Editing a nanobody against an archaeal ArsR family transcriptional regulator

The target is an ArsR family transcriptional regulator from Archaea: MPDEFDFKNYKSLEEFSESLEGSKYFHGLYLRAVNHPIRREILHIVNEREKILKDEIYQVLNDKNVVSDLSVLDYNLDFLEKSLCIEKIDNTSKIYYKITQLGKVVEYLK

The starting binder is a nanobody, numbered sequentially along its chain: QVQLVETGGGLVQPGGSLRLSCTASGFTFPPPIMTWYRQAPGKQRELVAVIFSDGIDKNYTDSVRGRFTISRDNTKNMVYLQMNSLKPEDTAVYYCNVLLRESWGQGTQVTVSS

In silico complex, binder last:
Amino acid sequence: MPDEFDFKNYKSLEEFSESLEGSKYFHGLYLRAVNHPIRREILHIVNEREKILKDEIYQVLNDKNVVSDLSVLDYNLDFLEKSLCIEKIDNTSKIYYKITQLGKVVEYLK
Amino acid sequence: QVQLVETGGGLVQPGGSLRLSCTASGFTFPPPIMTWYRQAPGKQRELVAVIFSDGIDKNYTDSVRGRFTISRDNTKNMVYLQMNSLKPEDTAVYYCNVLLRESWGQGTQVTVSS
Repeated sequence: MPDEFDFKNYKSLEEFSESLEGSKYFHGLYLRAVNHPIRREILHIVNEREKILKDEIYQVLNDKNVVSDLSVLDYNLDFLEKSLCIEKIDNTSKIYYKITQLGKVVEYLK
Repeated sequence: QVQLVETGGGLVQPGGSLRLSCTASGFTFPPPIMTWYRQAPGKQRELVAVIFSDGIDKNYTDSVRGRFTISRDNTKNMVYLQMNSLKPEDTAVYYCNVLLRESWGQGTQVTVSS
């Protein structure tokens, strides 16, 4: 699980990404994300639909025999969220995800 | 203030080569993670390549892998894109940028046509 980073000393992710500290941070996240096939498949699914229910992500992965255990999906979604590759949208009874700019970079660069 | 200027575009026949240059200024050193994007008429801008600060770690979108090479010279604040075996579908305006930066330069036009 990646460490949560406090961005409060920066005005934006853009400003952070332009700094040395940000470059080191995103390089480390990229290296970890590239080497994990389950996370790459999640990014592919989320990127194709731009906004998708958690339950639909599970269904697609289960149908492909990539994931059968919901706890494995939950861990990898949490990883991707904390690494800023996806954004969680929690509406009362439904959980959606959408891909971020960083997530698109990771997804496209296989 | 960060400024990025793309040069080296032009008209070339299929199978030809071009080398694009990106002059970067206004960064704290070394320059951060750098990218090349391209945008064809009527299409969304798409990522082409990324190179990390060390100049060693780099990656490409599948459609250009094996044909394009990204590189950087941190002593000159330059990023390059060597494009070989060019195809008509590579026709686009090419942009360099910092990862996650939302402002864009004018880009450089690459046209691959008979």

All structures and binding changes described here are computed predictions, not measurements.

Problem: Determine whether predicted binding rises after the binder edits P32F/F52W/D54N/E102K.

Solution: No, it falls. In the template (the best design so far), binder P32 rests on target E18, and binder F52 lies against target H27 and Y30. Binder D54 grazes target H27, and binder E102 makes a backbone hydrogen bond to target E14. The edited binder has no reliable placement, so the loss cannot be traced to one edit.

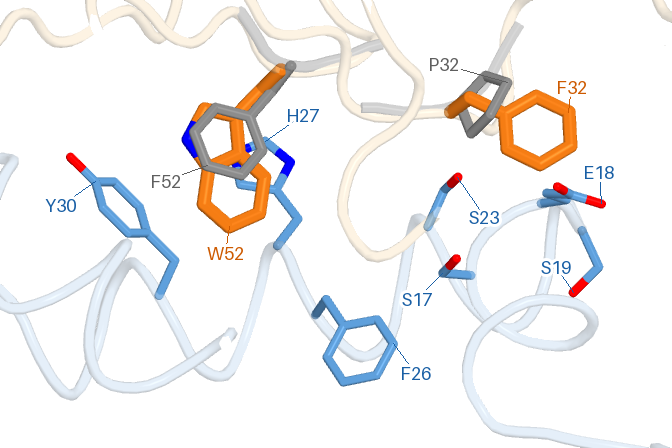
P32F/F52W overlaid on the template's pose near target E18, H27 and Y30, with old side chains gray, new ones orange and target residues blue. Dashes in these pictures mark polar contacts in a single prediction; the discussion ignores those that don't recur across predictions.

Problem: Is P32Y/V50F/F52M/S53N worth making?

Solution: Probably not; binding is predicted to fall. Large aromatic rings replace binder P32, on target E18, and binder V50, on target L109. Methionine removes the ring facing target H27 and Y30, while S53N alters a marginal contact with target S23. Crowding or lost ring packing could be responsible, but the new pose is too uncertain to tell.

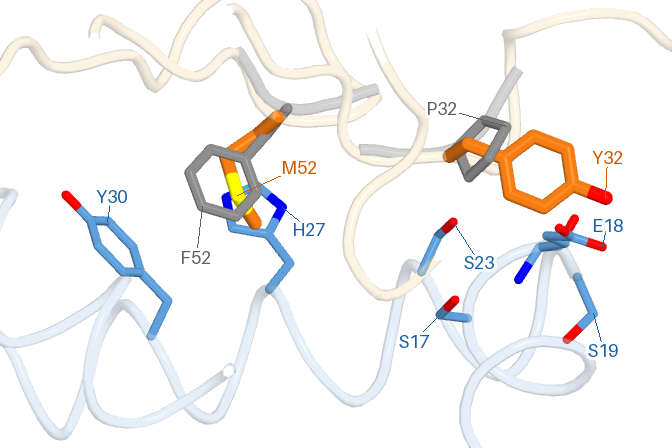
P32Y/F52M overlaid on the template's pose near target E18, H27 and Y30.

Problem: Does F29N/P32F/F52W/L100F make a better or a worse binder?

Solution: A worse binder, by prediction. Binder F29 has no consistent contact, but L100 in CDR3 nestles among target S17, F26, Q101 and L102. A rigid phenyl ring may fit there less well than leucine. However, binder positions 32 and 52 also grow, and no dependable pose emerges to separate the effects.

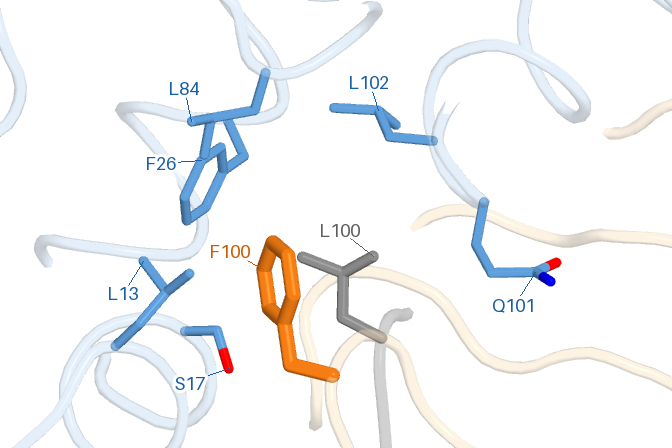
L100F among target S17, F26, Q101 and L102.

Problem: True or false: compared with the template, F52Y/N59R changes binding very little.

Solution: False; predicted binding deteriorates. Binder N59 hydrogen-bonds to target Y30 and the backbone of target L109, a spacing that the longer, charged arginine may not match. Tyrosine also adds a hydroxyl beside target H27 and Y30. The design cannot be placed with confidence, and either edit could be at fault.

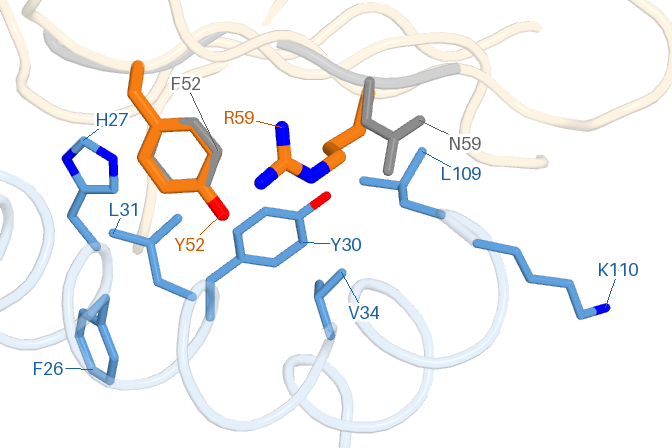
F52Y/N59R overlaid on the template's pose near target H27, Y30 and L109.

Problem: What is the binding outcome of F52D?

Solution: A predicted reduction. This lone edit replaces the CDR2 ring lying against target H27 and Y30 with a short, charged side chain, and the pose becomes uncertain. Aspartate offers little packing surface and is costly to bury, which suggests that this patch prefers a large, mostly nonpolar partner.

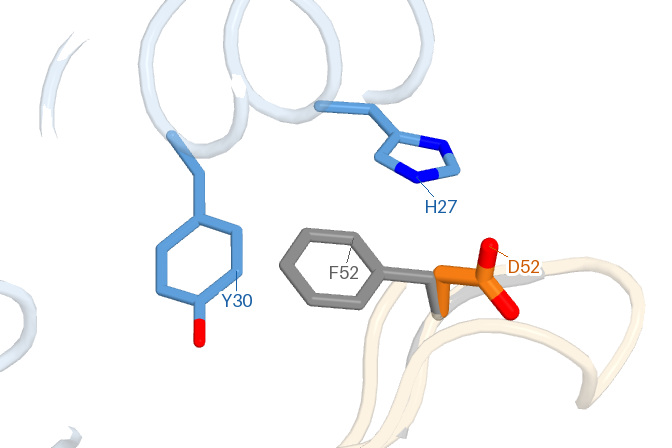
F52D overlaid on the template's pose beside target H27 and Y30.

Problem: Judge the F52Y/R101K design: does binding drop?

Solution: Yes, it is predicted to drop. Binder R101 leans on target E14 and forms a salt bridge with target E18. Lysine keeps the charge but lacks arginine's reach and broad hydrogen-bonding group, while tyrosine brings a hydroxyl that may find no partner. Both edits look conservative, yet together they leave no convincing pose.

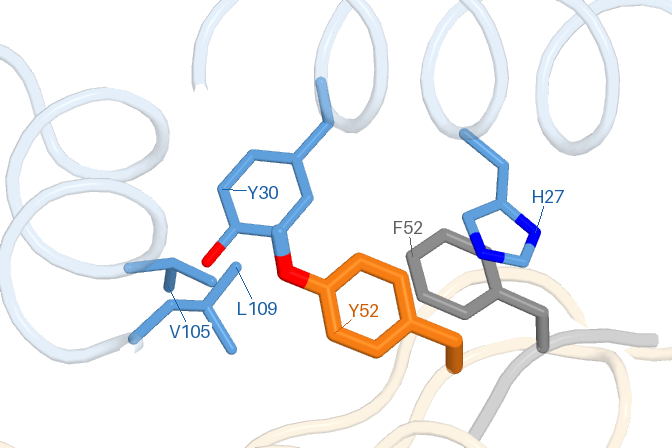
F52Y with target H27, Y30, V105 and L109.

Problem: Determine whether binding rises after L99S/R101Y.

Solution: No, it is expected to fall. Binder L99 contacts target F26 and V105, and its backbone hydrogen-bonds to target S17. Serine gives up most of that hydrophobic surface, and tyrosine cannot keep the salt bridge to target E18. Either loss could matter, though the new contacts are unresolved.

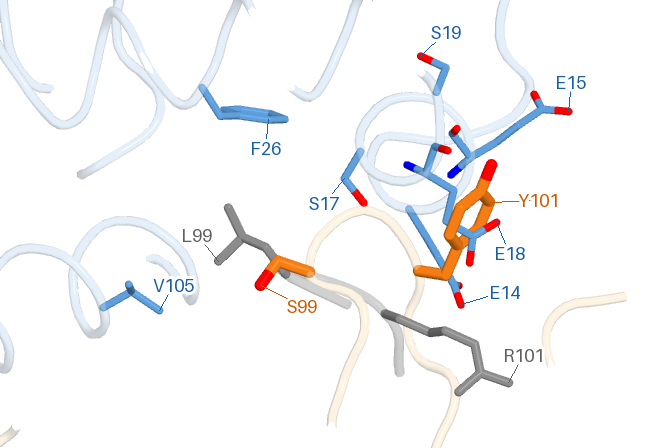
L99S/R101Y overlaid on the template's pose near target E14, E18, F26 and V105.

Problem: Is F52W/E102K worth making?

Solution: Probably, yes. A large gain in binding is predicted, and this design becomes the template. Binder W52 keeps the contacts with target H27 and Y30 and also reaches target L102. Binder K102 keeps the backbone hydrogen bond to target E14 while removing a negative charge from beside that glutamate. Broader packing and relieved repulsion may both help.

Elsewhere, binder L47 trades target Y108 for Q101, and binder N59 bonds to the backbone of target V105. Binder V50 and L99 lose their contacts with target L109 and F26, respectively. The first design also carries F52W/E102K, so its loss points to P32F, D54N or both.

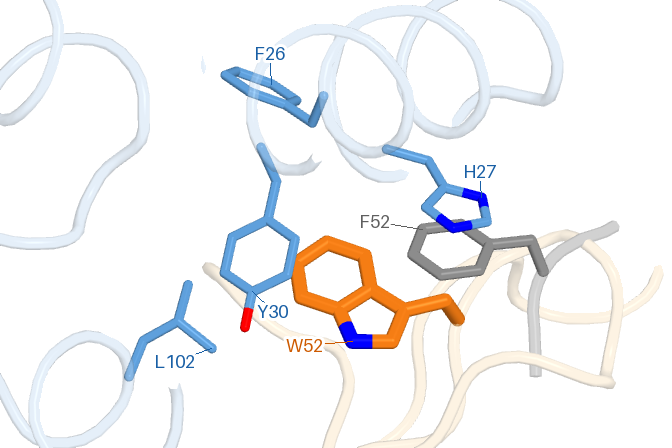
F52W with target F26, H27, Y30 and L102.

Problem: Does I33N make a better or a worse binder?

Solution: A better binder is predicted, and the edit joins the template. Binder I33 in CDR1 only rests against target S23. Asparagine preserves that contact and adds a hydrogen bond to the serine's backbone. The gain probably comes from satisfying a polar group that isoleucine's side chain cannot.

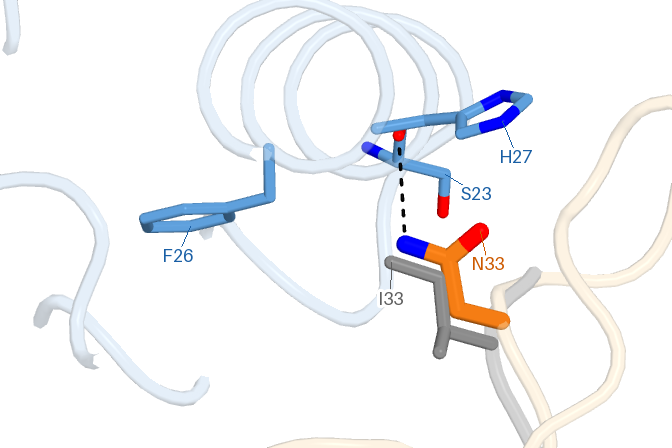
I33N with target S23, F26 and H27.

Problem: True or false: D57N/N59W changes the template's binding very little.

Solution: False; modelled binding deteriorates sharply. Binder D57 hydrogen-bonds to target H27, and binder N59 to the backbone of target V105. Neutralizing the aspartate may weaken the first bond, and a bulky tryptophan may displace the second. Without a trustworthy pose, neither explanation can be singled out.

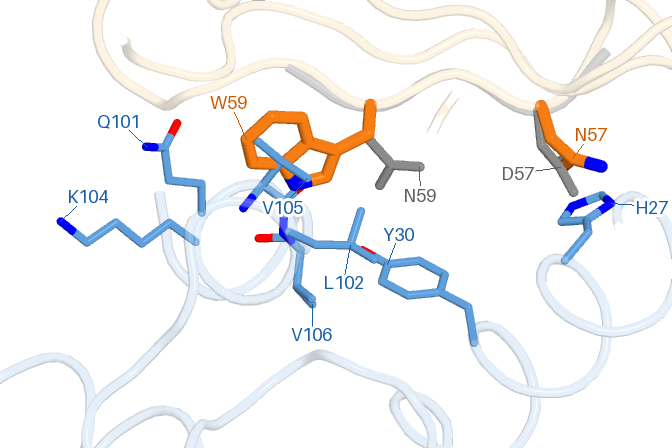
D57N/N59W overlaid on the template's pose near target H27, Y30 and V105.

Problem: What is the binding outcome of N33H/V50G/D54E/S103Y?

Solution: A large predicted reduction. Binder V50, D54 and S103 only brush target L102, H27 and E14, respectively, whereas binder N33 bonds to the backbone of target S23. Histidine may disrupt that bond, but glycine could also loosen the strand leading to binder W52. The binding arrangement becomes unclear, so the cause stays open.

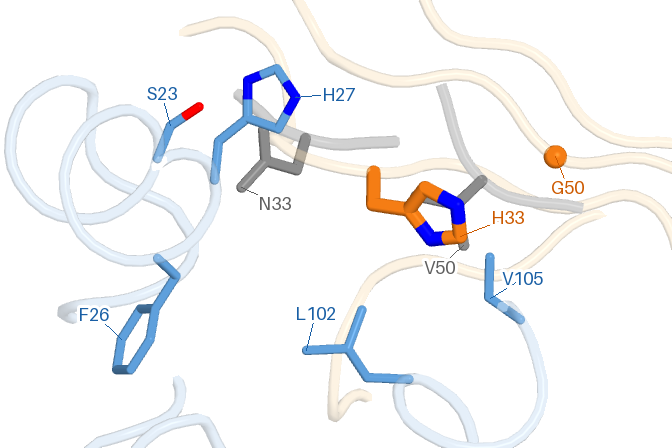
N33H/V50G with target S23, F26, H27 and L102.

Problem: Judge the D54E/D57F/N59D/R101E design: does binding drop?

Solution: Yes, predicted binding drops steeply. Phenylalanine cannot make binder D57's side-chain hydrogen bond to target H27, and N59D removes a donor facing the backbone of target V105. R101E replaces a salt bridge with likely repulsion from target E14 and E18, while D54E alters a slight contact. No reliable pose remains to apportion the loss.

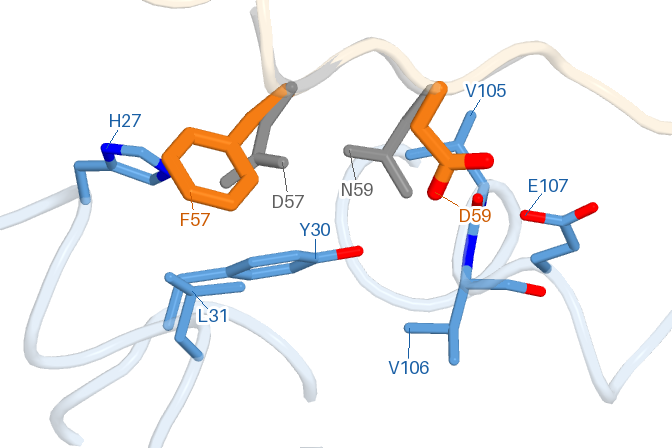
D57F/N59D overlaid on the template's pose near target H27, Y30 and V105.

Problem: Determine whether binding rises after P32L/S53A/V98H/L100I.

Solution: Yes, it is predicted to rise, and all four edits enter the template. Binder L32 keeps target E18 and reaches S19, while binder I100 adds target L13 to its contacts with S17, F26 and L84. Binder H98 stays on target E18, and binder A53 only skims target S23.

Binder Q1 and N59 gain hydrogen bonds to target E14 and Y30, respectively, and binder R65 gains a salt bridge with target E107. Binder L99 loses its backbone bond to target S17. The overall fit seems to improve, but no single edit can take the credit.

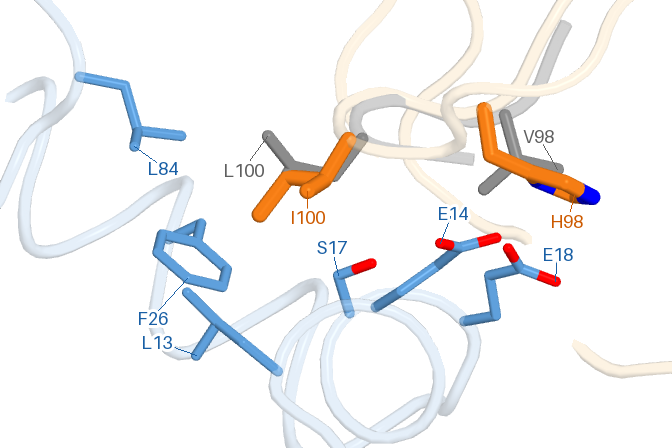
V98H/L100I with target L13, S17, E18, F26 and L84.

Problem: Is L32F/D57P/N59R/L99I worth making?

Solution: Probably not; binding is expected to fall a long way. Proline removes the carboxylate bonded to target H27 and constrains the loop, while arginine replaces the amide linking target Y30 and V105. The other edits reshape the binder leucines at target E18 and S19 and at target F26 and L84. Any could contribute, since the resulting pose is unreliable.

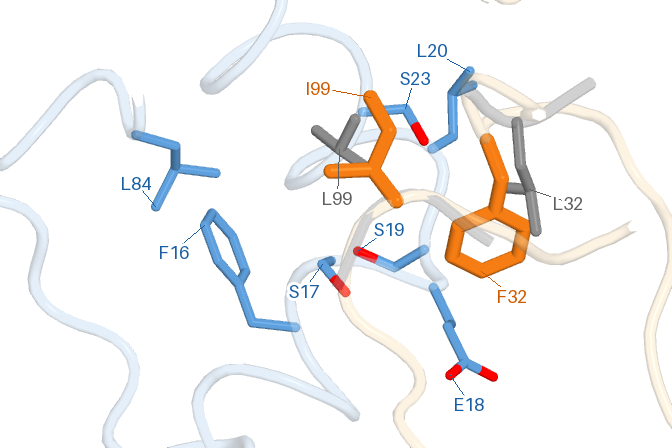
L32F/L99I overlaid on the template's pose near target E18, S19 and L84.

Problem: Does W52Y/D57S/L99V/R101E make a better or a worse binder?

Solution: A much worse one, by prediction. Smaller side chains replace binder W52 and D57, around target H27, and binder L99, against target F26 and L84. R101E again puts an acid opposite target E18. Thinner packing and repulsion are plausible causes, although no settled pose confirms them.

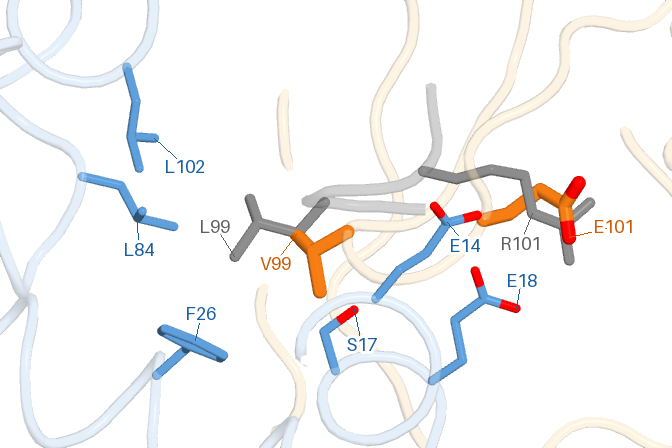
L99V/R101E overlaid on the template's pose near target E14, E18, F26 and L84.

Problem: True or false: compared with the template, I100L changes binding very little.

Solution: True; predicted binding stays comparable, and the template keeps I100. Both isomers contact target L13, S17, F26 and L84. Binder K102 regains a backbone hydrogen bond to target E14, while binder R101 stops leaning on that residue. This reversal suggests that L100I contributes little to the earlier gain.

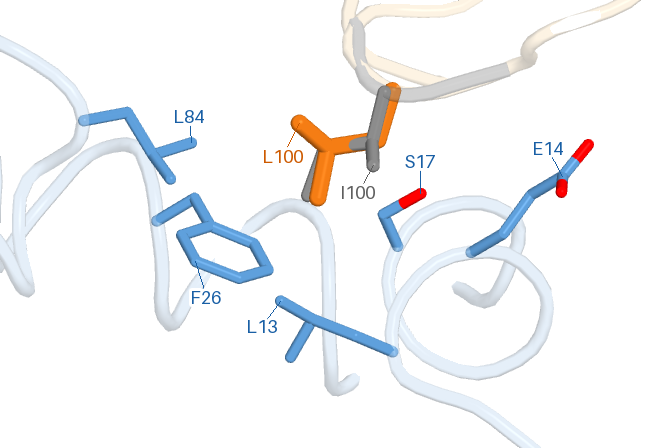
I100L with target L13, S17, F26 and L84.

The best design overall carries P32L/I33N/F52W/S53A/V98H/L100I/E102K, has a confidently modelled interface and is predicted to bind far better than the start: QVQLVETGGGLVQPGGSLRLSCTASGFTFPPLNMTWYRQAPGKQRELVAVIWADGIDKNYTDSVRGRFTISRDNTKNMVYLQMNSLKPEDTAVYYCNHLIRKSWGQGTQVTVSS

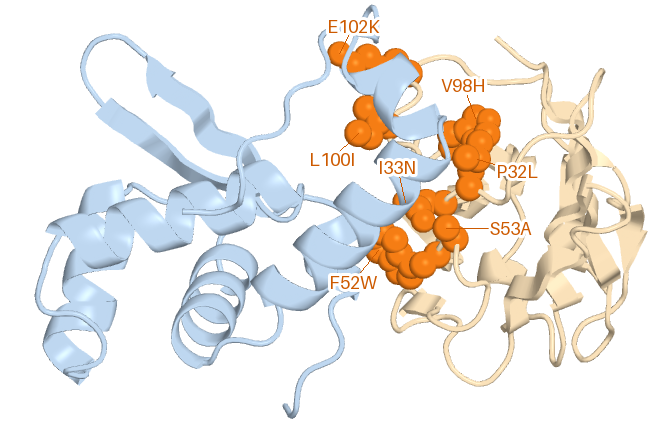
The whole final complex, with the target pale blue, the binder pale orange and side chains that differ from the start as orange spheres.

The predictions favor a large aromatic at binder position 52, where tryptophan spans target H27, Y30 and L102. They also favor aliphatic side chains against target F26 and L84: leucine at binder position 99, and leucine or isoleucine at 100. Short polar residues supply hydrogen bonds, from binder N33 to the backbone of target S23, binder D57 to target H27, and binder N59 to target Y30 and V105.

The acidic patch at target E14 and E18 appears to suit binder R101, with lysine rather than glutamate beside it at 102. The framework also takes part, with binder R45 and L47 bonded to target Q101, and binder D62 and R65 paired with target K110 and E107.

The predictions argue against aspartate at binder position 52. They also disfavor designs with an aromatic at 32, an acid at 101, or replacements of binder D57, N59 or L99, although those warnings rest on combined edits.